Designing a minibinder against a Mytilus Schlafen protein

The target was a Schlafen AlbA-2 domain-containing protein from Mytilus, possibly just one domain of it.

Target sequence: MSTSNHKVIIRNLTKSKSISDSNLKDSLFELLNMCIKISTLRNCIKIKKEKKQRYAVILLRNPNEVFEVLDRLKNRRSRNTLGFDFQALADKDVDIDVEMELPERYYRKGQYIGRETRQMEFKLGGGDYVRKYLKEDVLKYVCGYLNGRSTGTLFIGVNDDGHVVGVNCEEEDKIRREYIDQSIRAIKPPVDNKDYNVEFIPVEVNGKLRANCKVIEITVFKKKQLNRLFDSKGHVYMRREGSVSDFTAAEVQDWIFQNRPSKKCTLL

Starting binder: DEVAELLALDSYAFYVRFRNLTESEAREAAALLRRALARAKDPSDRASLRFYLQFIEHRYGGKRGRFRYRI

Structure prediction before any mutation:
């Protein structure tokens, strides 16, 4: 897919002449490859020069990739495991431009919205899915996102290749309350209403919005601090790269040891 | 504080939360962001608030075409 309509432009990368274009490109690739799984990502990074200043153009496929890149670039703090804190991104003179086509307030049937990632899970939702399976998938994926490290969305009405199909949503309020809100209320510790969002996005078919054809988007917002794992009826689900796993007791113990507060001073 | 909550959002979370506002909600968001930007001193905070405000103005201000924004 060609996505020349979506790009991040990083200007004033560095004034150092000792850093080659290839090395600068490799540094950006290493930084971004950890958050964007694109087999050709390095080829999507172009180093260009204008008026003695080098800039980078990162060609992206959709708005979600733009936002992932922006989030990575905003996090300038040095991390030894990431090895990334080169002068161009640490310099307060670095300018970042974004060009993208903002998504419409509706989808077009067949529209590509991305691939399943840490942040996106797709369910086709055809047939009797809403009645039979939505409750359990909400429990599983919302719990998994709450335990994860990123804001994430469960999409109902999108095929596993990332193309919009839509689902029949004749009674949105009932679906919202009975299959989504009620399921989320079963998660422990209690989930705050502000921690998730539910939207029913219209789908345009052949230039016409269908009244009841929607994509259901259930978004779970990243918690600032995670003091314990959430569970759903005794299951600790964890969202990973494009999947949800049901943690064993050993995995829960491993998580606790790896995520013990190192800087948190909690007085009990 | 609403401003601290806005600044804690990652870009995807901001997009999801603010992409489908009513006209009234969009006006309130823009007003909040303008007040926050007028008071903010940290350059990183100012860059984020500027991006958010430009997004709101572009999406709800009747503009068409490619969104272009400088952080």

Every structure and every change in binding described here was predicted by computation, and none was checked by measurement.

We began with phenylalanine in place of Tyr69, in the binder's C-terminal strand, where the tyrosine's backbone hydrogen-bonded to the target's Val98. This mutant was predicted to bind more strongly than the starting design, and it became the baseline. The pose shifted, and Phe69 kept the backbone bond while packing against the target's Leu70 and Val98. Without its hydroxyl, the ring probably sat more comfortably on that hydrophobic surface.

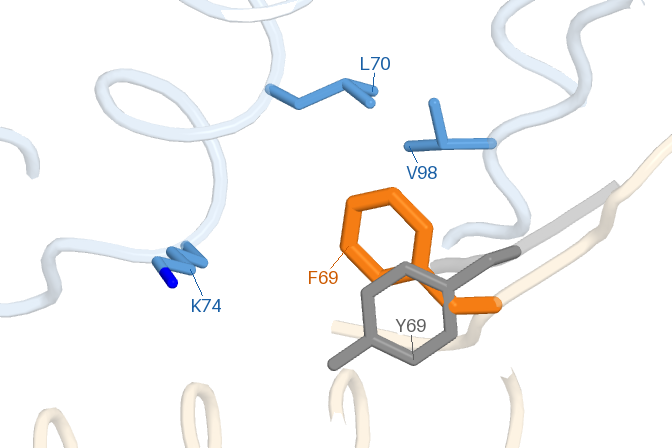
Phenylalanine in place of Tyr69 beside the target's Leu70, Lys74 and Val98, with the old side chain gray, the new one orange and target residues blue. Dashes in these pictures mark polar contacts in a single prediction; a bond that most other predictions lack is treated as absent in the text.

Next came phenylalanine in place of Ile71, the binder's terminal residue, which nestled among the target's Leu73, Lys74, Ile96 and Val98 and made a backbone bond to Ile96. The computed verdict was weaker binding, so isoleucine stayed. The mutant could not be placed on the target with confidence. A rigid ring may have been too bulky for this niche.

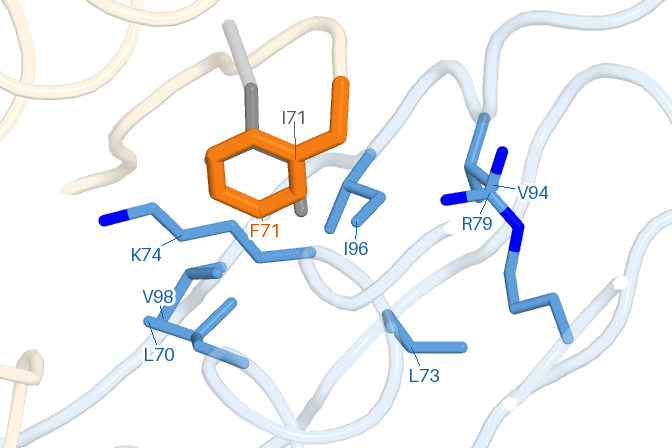
Phenylalanine in place of Ile71, with the target's Leu73, Lys74, Ile96 and Val98.

Another mutant combined aspartate in place of Ser44, proline in place of Arg66 and methionine in place of Phe67. Ser44, in the binder's fourth helix, had hydrogen-bonded to the backbone of the target's Arg76. Arg66 had formed a salt bridge with the target's Glu99, and Phe67 had lain against its Met100 and Leu102. This variant was predicted to be a stronger binder than the baseline, and all three substitutions were carried forward. Asp44 kept the hydrogen bond and also touched the target's Asn75, Pro66 rested on Glu99 and Glu101, and Met67 preserved a backbone bond to Met100. An acid plausibly suited the arginine-rich surface around Arg76, but no single substitution could take the credit.

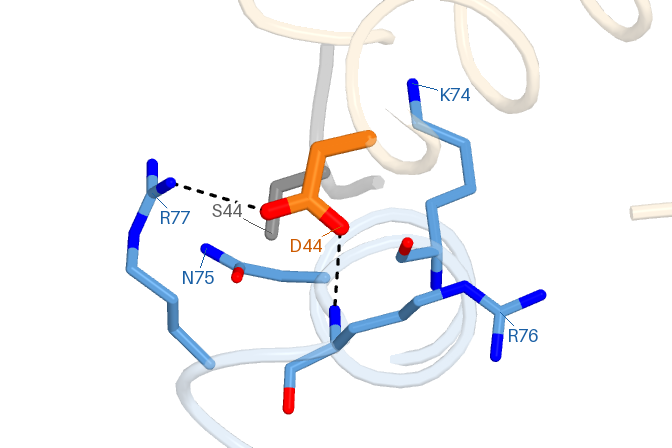
Aspartate in place of Ser44, with the target's Lys74, Asn75, Arg76 and Arg77.

Then came phenylalanine in place of Asp44, the acid lying against the target's Asn75 and Arg76. Taken on its own, it appeared in the prediction to disfavor binding strongly, and it was dropped. The ring leaned on the target's Lys74 and Arg79 instead, and the bond to the Arg76 backbone vanished. The site seemed to prefer a small side chain capable of hydrogen bonding.

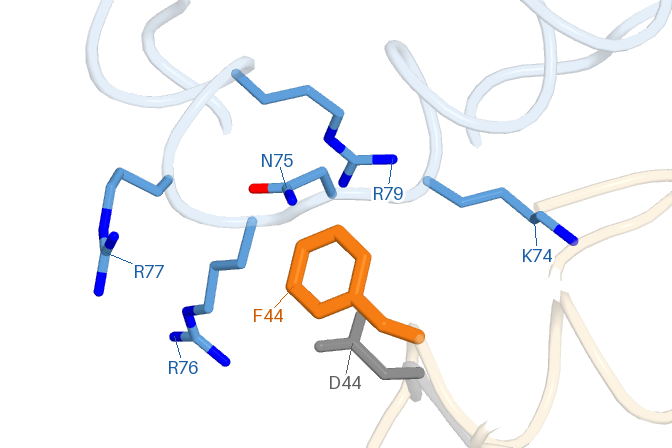
Phenylalanine in place of Asp44, with target residues Lys74 through Arg77 and Arg79.

We turned to tyrosine in place of Asp10, tyrosine in place of Glu25 and arginine in place of Pro66. The binder's Asp10 sat near a like charge, the target's Asp71; Glu25 had no regular partner; and Pro66 touched the target's Glu99 and Glu101. Together they made predicted binding much weaker, and none was kept. No reliable pose emerged. Earlier designs had accommodated Arg66, so suspicion fell more on the tyrosines, though neither was tested alone.

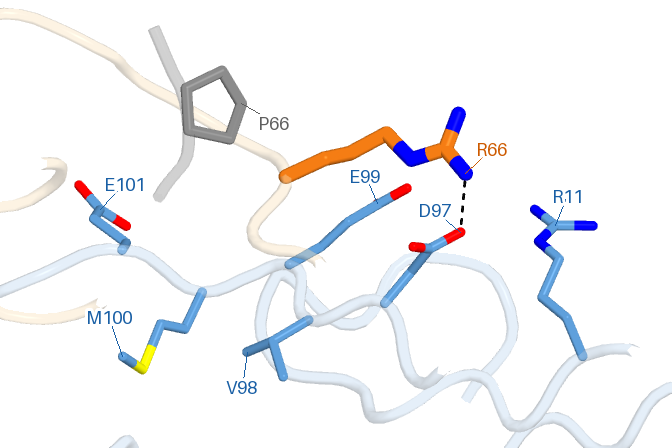
Arginine in place of Pro66, with the target's Arg11, Asp97, Glu99 and Glu101.

The next mutant had glutamate in place of Pro43, which lay in the binder's fourth helix against the target's Arg76. It was predicted to bind more strongly than the baseline, and took over that role. Glu43 simply rested on the same arginine, with no salt bridge, so the contacts did not explain the gain. A longer-range attraction to this basic patch was one possibility.

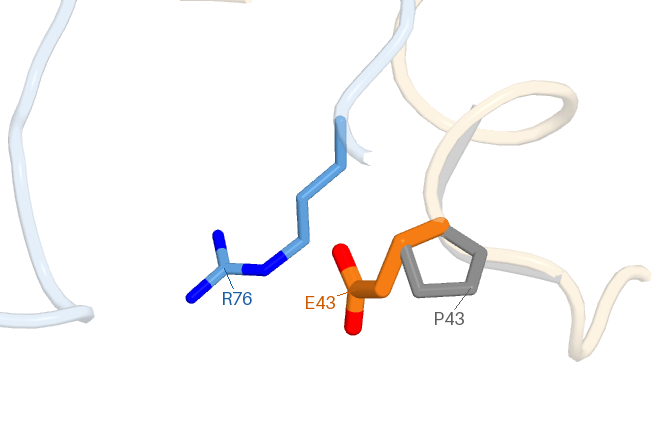
Glutamate in place of Pro43, beside the target's Arg76.

Then we had tryptophan in place of Arg17, glutamine in place of Ser48 and arginine in place of Phe69. On the target, the old residues had respectively touched Phe221, hydrogen-bonded to Lys74, and packed on Leu70 and Val98. The computed call was much weaker binding, and the baseline stood. The complex could not be modelled convincingly. Putting a charge on the hydrophobic surface beneath Phe69 was a likely liability, although the other substitutions may have contributed.

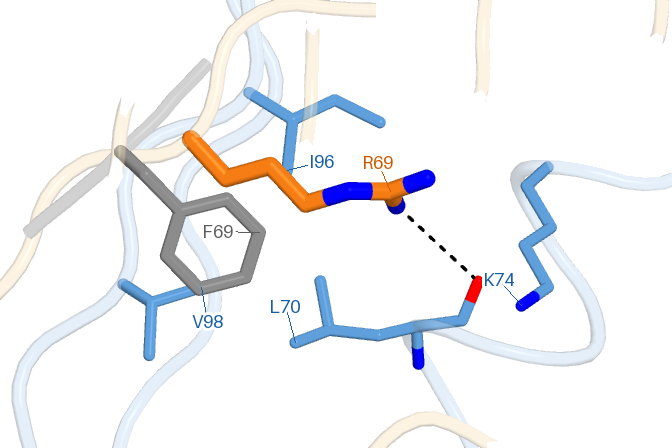
Arginine in place of Phe69, with the target's Leu70, Lys74, Ile96 and Val98.

Another mutant carried glutamine in place of Arg19, proline in place of Ala47 and methionine in place of Ile71. Arg19 had formed salt bridges with the target's Glu199 and Glu217, Ala47 had touched its Lys74, and Ile71 had filled the niche by its Ile96. This variant was about equal to the baseline in predicted binding and was not adopted. Gln19 hydrogen-bonded to the target's Arg105 and Glu199, Pro47 still touched Lys74, and Met71 occupied much the same niche. Flexible methionine perhaps fitted where phenylalanine had not, though gains and losses could have cancelled.

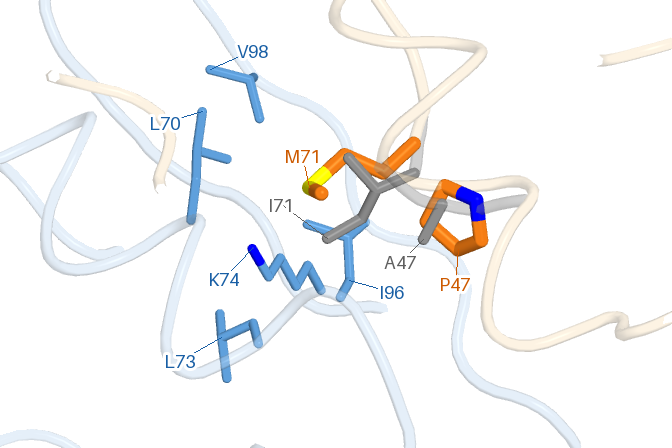
Methionine in place of Ile71 and proline in place of Ala47, with the target's Leu70, Leu73, Lys74, Ile96 and Val98.

Now consider aspartate in place of Ser48, whose hydroxyl group faced the target's Lys74 as a hydrogen-bonding partner. By itself, this substitution was predicted to disfavor binding heavily, and serine stayed. Yet Asp48 formed a salt bridge with Lys74 and a hydrogen bond to the target's Asn75. Meanwhile the binder's Ile71 lost touch with Lys74, and its Pro66 with Glu99. Perhaps stripping water from the carboxylate, a helical turn from the binder's Asp44, cost more than the salt bridge returned.

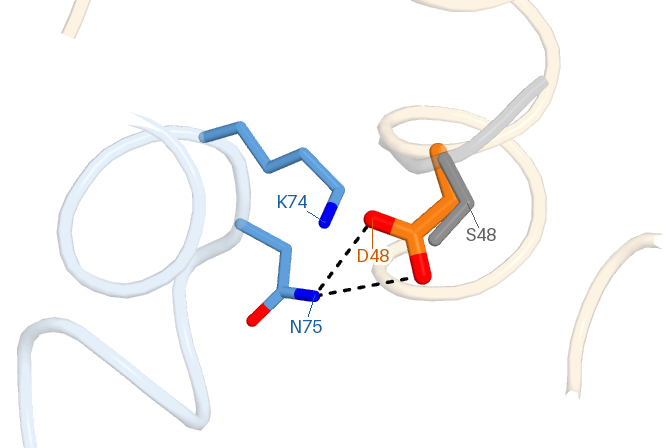
Aspartate in place of Ser48, with the target's Lys74 and Asn75.

Next were tryptophan in place of Tyr12, glycine in place of Ala13 and isoleucine in place of Ala47. Tyr12, in the binder's second helix, had packed on the target's Phe67 and hydrogen-bonded to its Thr153, while the alanines had touched its Thr151 and Lys74, respectively. The combination made predicted binding stronger and became the baseline. Trp12 kept the hydrogen bond and spread across the target's Phe67, Thr151, Thr153 and Phe155. Gly13 only grazed the surface, and Ile47 stayed on Lys74. The larger ring probably covered more of the target, perhaps helped by the room glycine left, but its effect was not isolated.

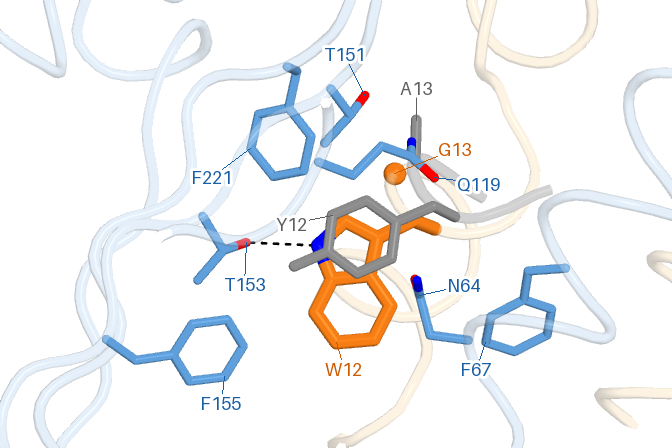
Tryptophan in place of Tyr12 and glycine in place of Ala13, with the target's Phe67, Thr151, Thr153, Phe155 and Phe221.

We moved to methionine in place of Tyr15, arginine in place of Val16 and phenylalanine in place of Met67. Tyr15 had lain on the target's Phe67 and Pro103, Val16 on its Asn197, Thr219 and Phe221, and Met67 on its Leu102. This mutant was predicted to bind far more weakly than the baseline and was set aside. Arg16 gained a salt bridge with the target's Glu217 but left Phe221, and Met15 no longer reached Pro103. The binder's restored Phe67 packed as it originally had, so poorer hydrophobic contact along the second helix seemed the likelier cause.

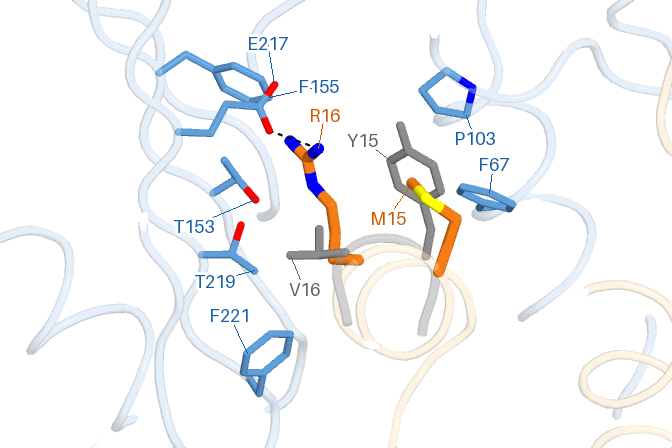
Arginine in place of Val16 and methionine in place of Tyr15, with the target's Phe67, Pro103, Glu217, Thr219 and Phe221.

Then came glutamate in place of Lys41, a binder loop residue with no consistent target contact. The computed verdict was much weaker binding, so lysine remained. Glu41 found no partner either, but the binder's Asp42 and Asp44 lost their salt bridges to the target's Arg77. Another acid in this acidic stretch may have unsettled the loop, though the contacts gave no firm explanation.

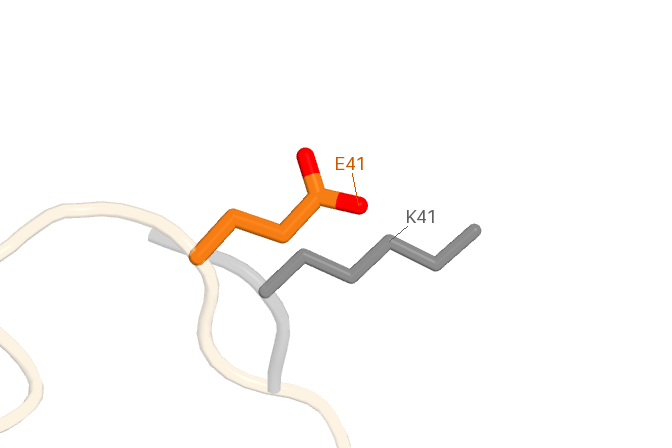
Glutamate in place of Lys41, with no target residue close enough to show.

Another mutant brought together glutamate in place of Asp44, glutamine in place of Arg59 and isoleucine in place of Phe69. Asp44 had engaged the target's Asn75, Arg76 and Arg77, Arg59 had hydrogen-bonded to the backbone of its Pro103, and Phe69 had covered its Leu70 and Val98. This variant was predicted to be a far weaker binder than the baseline and went no further. The pose shifted: Glu44 lost Arg77, Gln59 lost Pro103, and Ile69 gave up the ring's packing, its backbone now pairing with the target's Ile96. Any of these could have mattered.

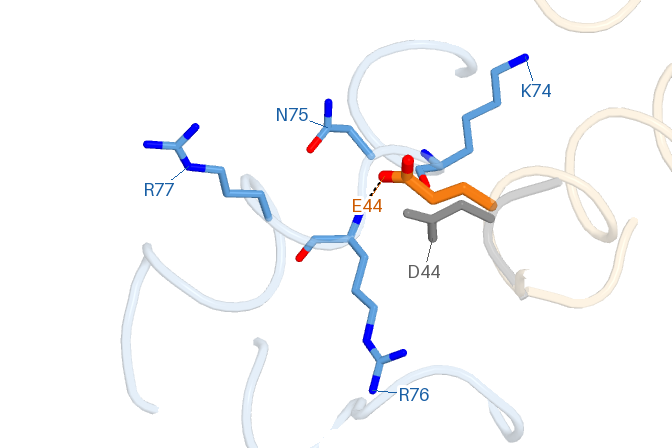
Glutamate in place of Asp44, with the target's Lys74, Asn75, Arg76 and Arg77.

Next was alanine in place of Gln54, in the binder's fourth helix, with no lasting target contact. Taken alone, it appeared roughly neutral for predicted binding, and the baseline was unchanged. Ala54 also stayed clear of the target. The salt bridges to the target's Arg77 disappeared here too, while the binder's Asp44 paired with Arg79, suggesting that the particular arginine partner was not critical.

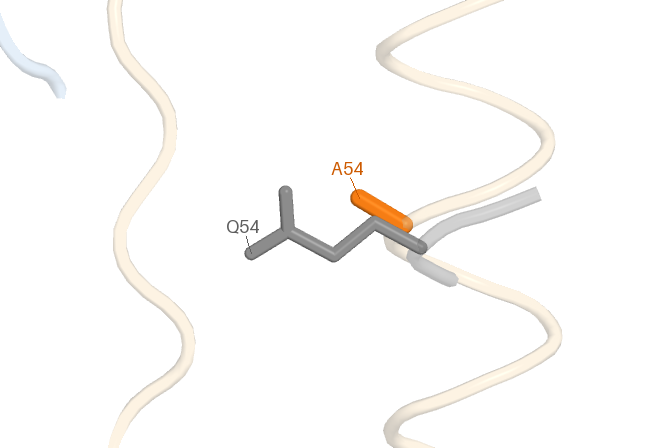
Alanine in place of Gln54, with no target residue near enough to show.

We then had tyrosine in place of Asp42, aspartate in place of Ile47 and asparagine in place of Met67. On the target, these had respectively paired with Arg77, packed on Lys74, and touched Met100 and Leu102. The substitutions made predicted binding much weaker and were discarded. The binder adopted a different pose, with Asp47 over by the target's Gln119, Ser150 and Thr151, Tyr42 unengaged, and Asn67 barely reaching Met100. Losing several footholds at once probably undermined the original arrangement.

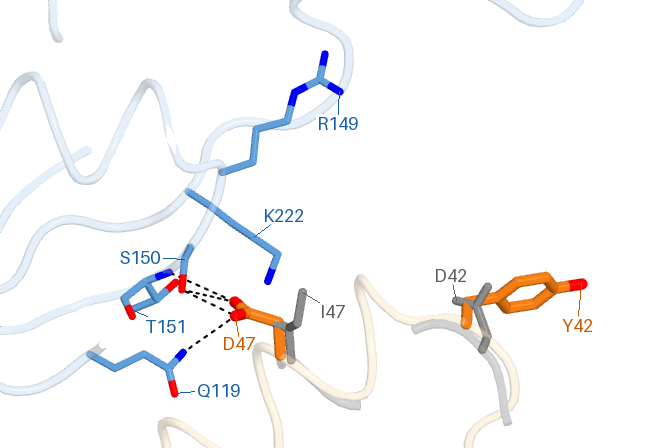
Aspartate in place of Ile47 and tyrosine in place of Asp42, with the target's Gln119, Arg149, Ser150, Thr151 and Lys222.

Then came tyrosine in place of Phe69, returning the original residue to the position that packed on the target's Leu70 and Val98. This mutant was predicted to bind far more weakly than the baseline, so phenylalanine stayed. Tyr69 touched Val98 but lost both Leu70 and the backbone bond. As in the first comparison, the hydroxyl seemed a poor fit for this hydrophobic site.

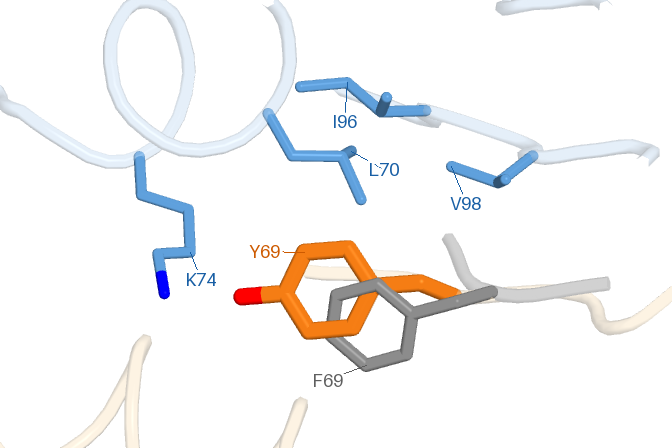
Tyrosine in place of Phe69, with the target's Leu70, Lys74, Ile96 and Val98.

The best design overall was therefore the mutant that introduced Trp12, Gly13 and Ile47, and that had inherited Glu43, Asp44, Pro66, Met67 and Phe69. It was predicted to bind far more strongly than the starting design, through a confidently modelled interface.

Final binder: DEVAELLALDSWGFYVRFRNLTESEAREAAALLRRALARAKDEDDRISLRFYLQFIEHRYGGKRGPMRFRI

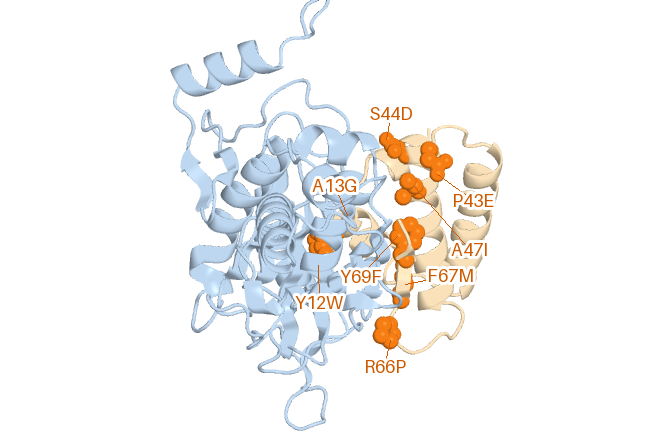
The final complex, with the target pale blue, the binder pale orange and side chains that differ from the start as orange spheres.

So what did this target want? The predictions favored a binder strand paired with the target's backbone from Ile96 to Met100, with phenylalanine at binder position 69 and an aliphatic residue at 71. In the second helix, they favored aromatics at 12 and 15 and a compact hydrophobic residue at 16, covering the target's Phe67, Phe155, Pro103 and Phe221, though that evidence came from combined substitutions. Facing the target's Arg76 and Arg77, they favored glutamate at binder position 43 and a small polar residue at 44, aspartate in the best design. The binder's Phe51 and Phe55 added hydrophobic contact but were never varied.

The predictions disfavored tyrosine at binder position 69, phenylalanine at 44 or 71, glutamate at 41 and aspartate at 48. A new salt bridge was no guarantee of stronger predicted binding, and the mutants that gave up hydrophobic packing generally fared poorly.